# Side-chain replacements in a minibinder against human mL44

A phenylalanine lies exposed on the β-sheet of the DRBM domain of human mL44, a protein of the large mitochondrial ribosomal subunit. Around it, leucine and proline side chains form a nonpolar patch bordered by arginines and glutamates.

Target sequence: NPMGLLVEELKKRNVSAPESRLTRQSGGTTALPLYFVGLYCDKKLIAEGPGETVLVAEEEAARVALRKLYG

The starting binder, a helical protein of 94 residues: SSPSAFFPYAIEAFGLESRADAKMALEFFIRRVASKGLISRRDAREFVRAVEAGDAREAVSLLYRFNRKYGRKIAKSPEASSFRTLVSVARKAH

Structure prediction before any mutation:
């Protein structure tokens, strides 16, 4: 569970748990619908990710955040 | 037109709001395709690098190569429609 892992890692670093927010959705005539979720710590955007559902997008955003923390 | 139009055309084709959105969507899509074994992980990383760098020419070149190398396999998968859209975007930009 990437979100759970992210919360634990942020806690180790004394960073607030992230708040997730649906920021936008794709429209279009030909592509799969995508949702974009942003993760915010203390009102600052730390990562974004897309997905076929809001849950998938949140998980992707959490993976992006983890990549940034460990990279 | 020219390869520099690749990202604007991708924005239009996927109904997105920005180049940043297009980069995220392209990277997500190609990683999904690789995770299903439809293209090699090495090829997927190469495409992600081109997208991250904003290298439209390389992205287009890679999509032509992927269509040649993997197109028949991808055509039999649920990802076929989105992949055809991407190849179409690359052609339009070429």
């Amino acid at each position: 569970n990437p979100m759970g892992l992210l919360v634990e890692e942020l806690k180790k670093r004394n960073v607030s748990a992230p708040e997730s927010r649906l920021t936008r959705q794709s429209g279009g005539t030909t592509a799969l619908p995508l949702y974009f979720v942003g993760l915010y710590c203390d009102k600052k955007l730390i990562a974004e990710g897309p997905g076929e559902t809001v849950l998938v997008a949140e998980e992707e955003a959490a993976r992006v955040a983890l990549r940034k923390l460990y990279g | 037109s020219s390869p520099s139009a690749f990202f604007p055309y991708a924005i239009e084709a996927f109904g997105l709001e920005s180049r940043a959105d297009a980069k995220m969507a392209l990277e997500f899509f190609i990683r999904r395709v690789a995770s299903k074994g439809l293209i090699s992980r090495r090829d997927a990383r190469e495409f992600v690098r081109a997208v991250e760098a904003g290298d439209a020419r390389e992205a287009v070149s890679l999509l032509y190569r992927f269509n040649r190398k993997y197109g028949r396999k991808i055509a039999k998968s649920p990802e076929a429609s989105s992949f055809r859209t991407l190849v179409s975007v690359a052609r339009k930009a070429h």

All structures and binding changes here are computational predictions, not experimental observations. Each variant is compared with the reference, the best design so far. Residues belong to the binder unless marked as the target's.

## F14M

Phe14, in helix 1, rests against target Ala31. With methionine there, predicted binding is essentially unchanged. The flexible side chain meets target Leu32 instead, apparently trading one nonpolar contact for another.

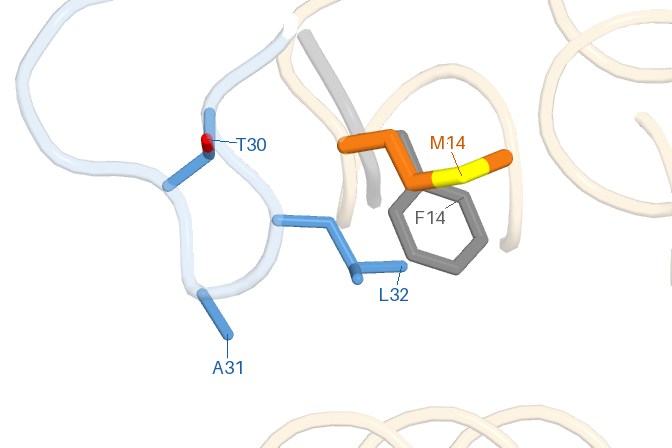
F14M is shown near target Thr30, Ala31 and Leu32, with the old side chain gray, the new one orange and target residues blue. In every panel, a dashed line is a polar contact in that particular model; the description keeps to bonds found in a majority of the models.

## F14T and F28W

Phe14 is replaced together with Phe28, which reaches from helix 2 across target Leu34, Pro50, Gly51, Glu52, Val56 and Glu60. The variant ranks far worse, and no reliable binding arrangement emerges. Tryptophan may be too bulky, or threonine too small and polar; the two effects cannot be separated.

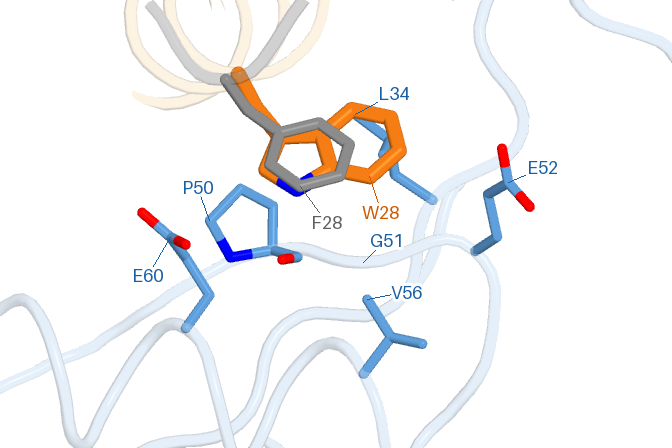
F28W is shown among target Leu34, Pro50, Gly51, Glu52, Val56 and Glu60.

## K76S

Lys76, in helix 4, makes no lasting contact with the target. The ranking hardly moves. Serine makes none either, which probably explains the indifference.

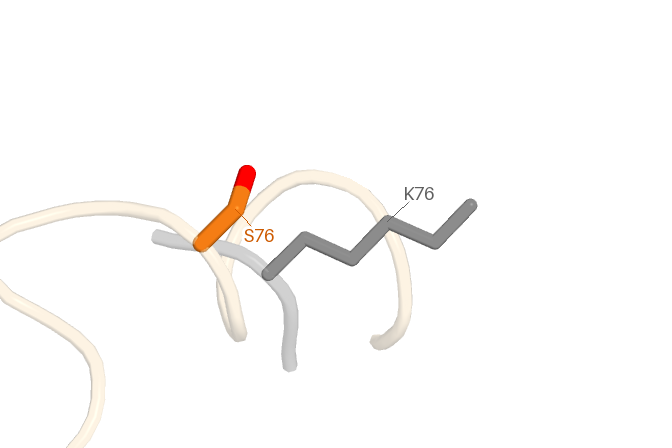
K76S is shown with no target residue close enough to draw.

## E52K and T85A

Neither the binder's Glu52, in helix 3, nor Thr85, in helix 5, engages the target consistently. Predicted binding stays about level. Lys52 remains out of contact, and Ala85 only grazes target Ala31.

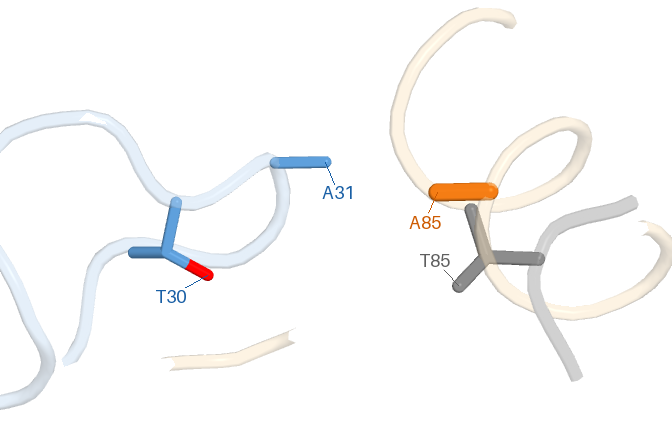
T85A is shown beside target Thr30 and Ala31.

## D21E and S35R

In helix 2, Asp21 forms a salt bridge with target Arg24 and touches target Phe36, while Ser35 has no steady partner. The pair gives a slight predicted gain and becomes the reference.

Glu21 keeps those contacts and also lies along target Arg24, which gains a hydrogen bond to the Gly15 backbone and a salt bridge with Glu17. Arg35 sits near the like-charged target Arg63. The longer acid may organize the polar network better, though neither replacement is tested alone.

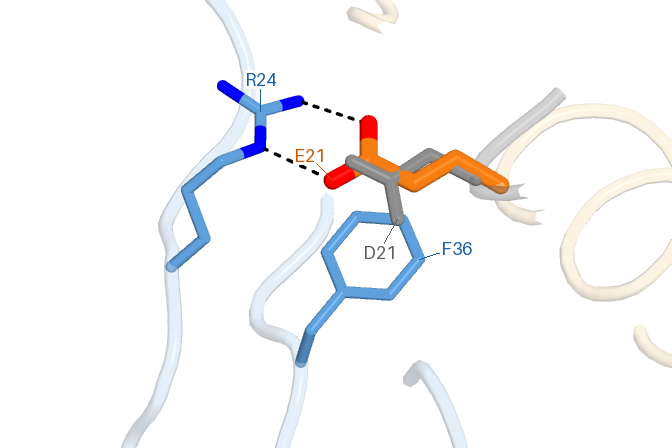
D21E is shown with target Arg24 and Phe36.

## S81R

Ser81, in helix 5, just brushes target Ala31. Arginine comes out slightly ahead in the prediction and is carried forward. Both it and Phe14 now rest on that alanine, suggesting that the longer side chain helps cover the target loop.

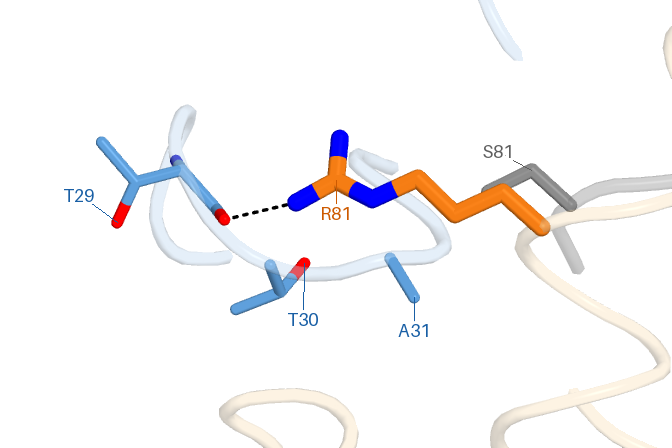
S81R is shown near target Thr29, Thr30 and Ala31.

## E17R and K92R

Glu17, in the loop after helix 1, pairs with target Arg24; Lys92, in helix 5, has no regular contact. The variant ranks about the same. Arg17 still lies against target Arg24, although like charges replace the salt bridge, and Arg92 stays free.

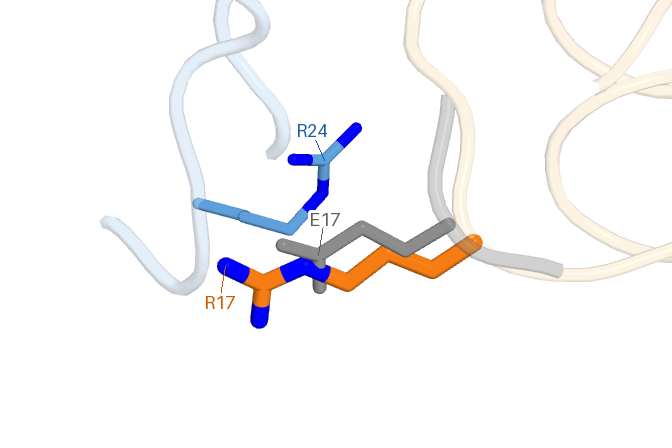
E17R is shown beside target Arg24.

## E17R and R81S

This variant replaces Glu17, the partner of target Arg24, and Arg81, which covers target Ala31. Predicted binding is roughly unchanged. Arg17 again meets the target arginine, while Ser81 loses contact, so the advantage of Arg81 is probably marginal.

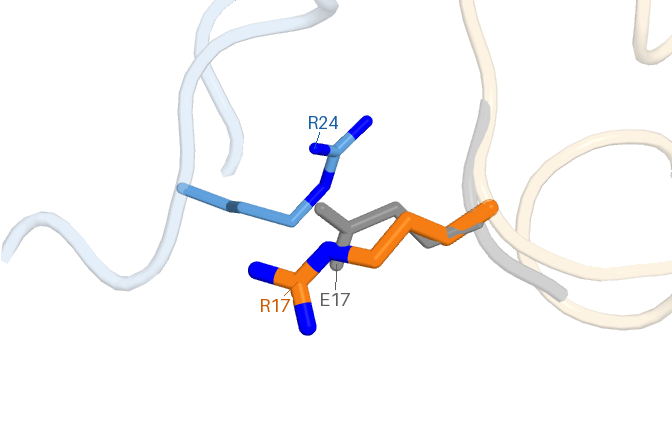
E17R is shown with target Arg24 in this variant.

## Y64L

Tyr64, in helix 4, lies outside the interface. Leucine brings no clear predicted gain or loss, and it likewise finds no target partner.

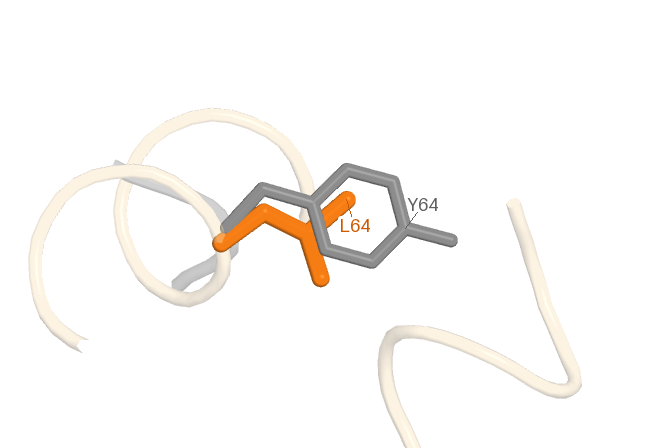
Y64L is shown with no target residue near enough to include.

## E17R and E27A

Two acids are replaced: Glu17, bridged to target Arg24, and Glu27 in helix 2, which has no stable contact. The prediction puts the variant level with the reference. Arg17 stays against the target arginine, and Ala27 adds no contact.

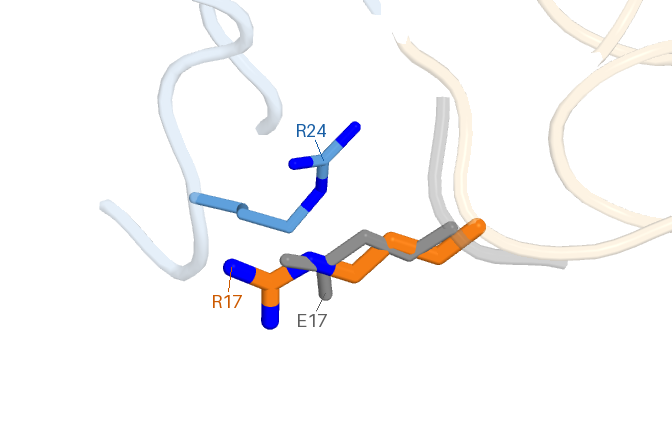
E17R is shown next to target Arg24.

## E17R

Here Glu17, with its salt bridge to target Arg24, is replaced alone. Again, predicted binding holds steady. The two arginines touch despite their charges, so this bridge seems dispensable, perhaps because Glu21 supplies a countercharge.

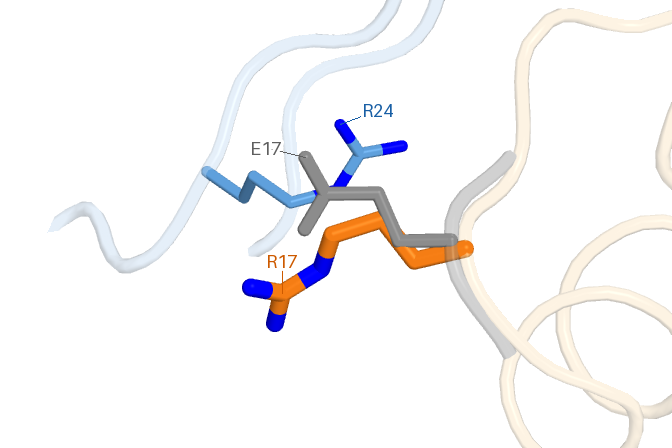
The single replacement E17R is shown with target Arg24.

## G15R

Gly15 sits in the same loop, its backbone hydrogen-bonded to target Arg24. Arginine causes a large predicted loss, and the binder can no longer be placed with confidence. Glycine allows close approaches and unusual backbone angles, either of which this loop may need.

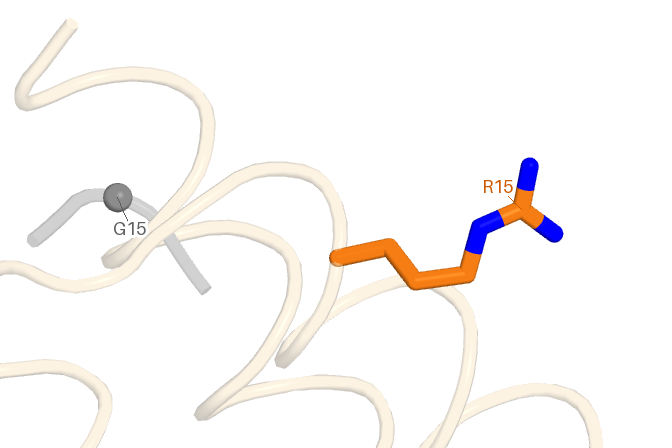
G15R is shown with the old binder laid onto the new pose and no target residue close enough to draw.

## A25V and E58K

Ala25, in helix 2, only skims target Leu32, Leu34 and Pro50, and Glu58, in helix 4, has no steady contact. This variant is a far better predicted binder and becomes the reference.

Val25 settles against target Leu34, Phe36 and Pro50. Its neighbors adjust: Phe14 and Phe29 reach target Leu34, while Phe28 releases target Leu34 and Glu52. Valine's extra methyl groups plausibly fill a gap over the nonpolar patch. Since Lys58 remains out of contact, valine is the likelier cause, although no variant isolates it.

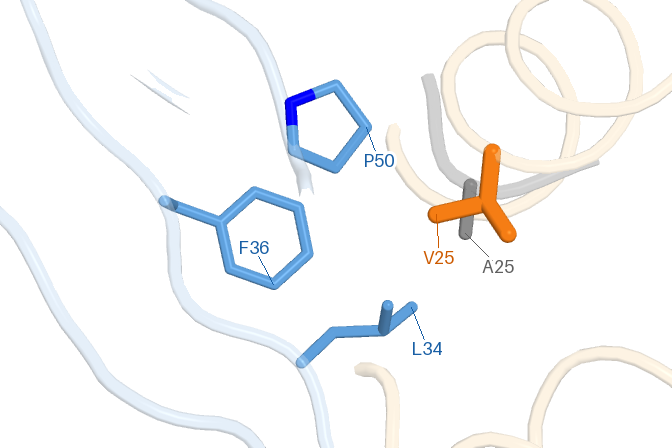
A25V is shown against target Leu34, Phe36 and Pro50.

## G15S and E21W

The Gly15 backbone now hydrogen-bonds to target Arg24 and Gly27, and Glu21 contacts target Arg24 and Phe36. Replacing both leaves the variant far behind in the prediction.

The binder shifts, and Ser15 disengages. Trp21 lies on target Arg24, Ser26 and Phe36 but cannot form a salt bridge. Either replacement could be responsible, though G15R also points to a need for glycine.

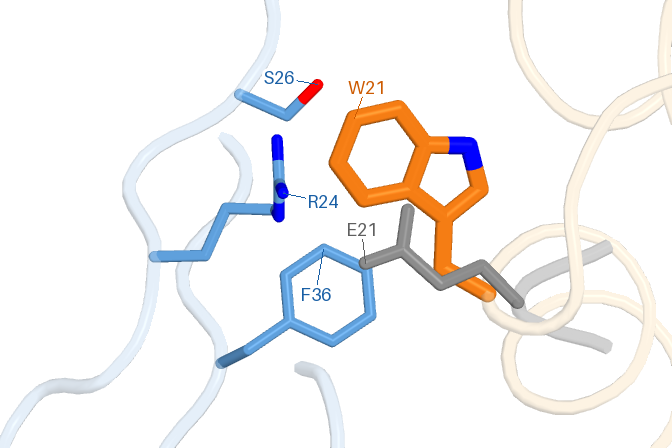
E21W is shown with target Arg24, Ser26 and Phe36.

## R81S and T85R

Arg81 hydrogen-bonds to the backbone of target Ala31 and leans on target Leu32, while Thr85 scarcely reaches target Ala31. The ranking is much the same. Arg85 lies against target Leu32 and bonds to its backbone, so an arginine one helical turn along may do a similar job.

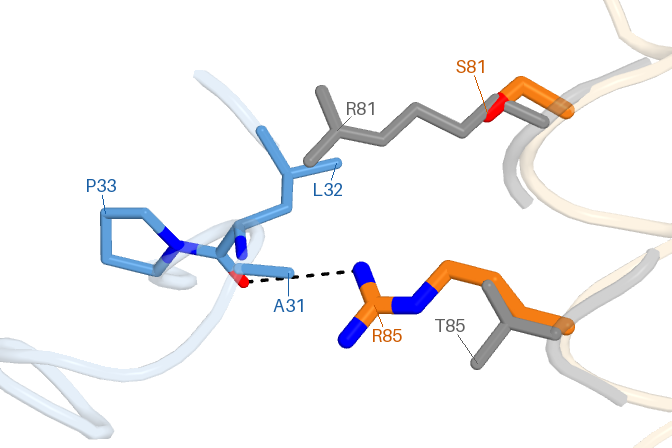
R81S and T85R are shown near target Ala31, Leu32 and Pro33.

## R31T and S82L

Arg31, in helix 2, lies against target Arg67 despite their like charges; Ser82, in helix 5, lightly touches target Leu32 and Glu52. Predicted binding is greatly reduced.

Thr31 only grazes target Glu60, and Leu82 makes no more contact than serine does. Gly15 loses its bond to target Gly27, and Phe29 leaves target Leu32 and Leu34. These losses suggest that the binder seats less well, but they do not reveal which replacement is responsible.

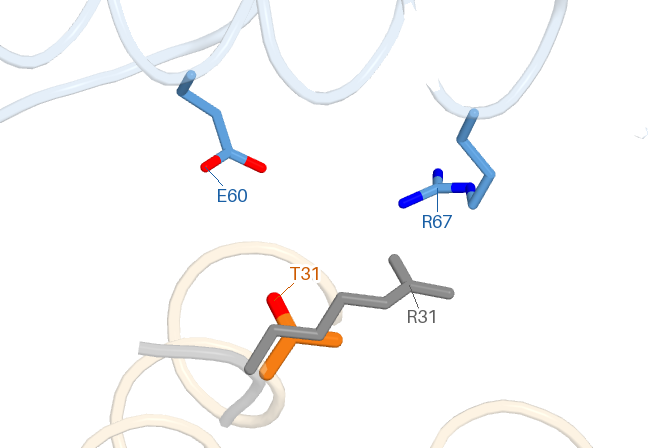
R31T is shown with target Glu60 and Arg67.

## The final design: D21E, A25V, S35R, E58K and S81R

The best design overall is the reference established by A25V and E58K. It ranks far better than the start, and its interface is predicted with confidence.

Final sequence: SSPSAFFPYAIEAFGLESRAEAKMVLEFFIRRVARKGLISRRDAREFVRAVEAGDARKAVSLLYRFNRKYGRKIAKSPEARSFRTLVSVARKAH

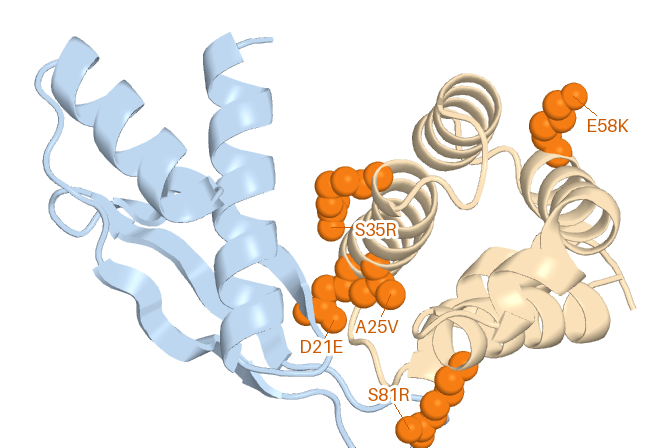
The final complex is shown with the target pale blue, the binder pale orange and the side chains that differ from the start as orange spheres.

The predictions favor a nonpolar face on helix 2, with Met24, Val25, Phe28 and Phe29 covering the patch around target Leu34, Phe36 and Pro50. A compact branched side chain appears to suit position 25, and position 14 accepts phenylalanine or methionine. At the edges, they favor glycine at 15 for backbone hydrogen bonding, an acid at 21 facing target Arg24 and, weakly, an arginine in helix 5 beside target Ala31 and Leu32. The charge at 17 seems to matter little.

Above all, the predictions argue against replacing Gly15. They also disfavor F14T with F28W, G15S with E21W, and R31T with S82L, although each of those losses belongs to the pair and cannot be assigned to one member.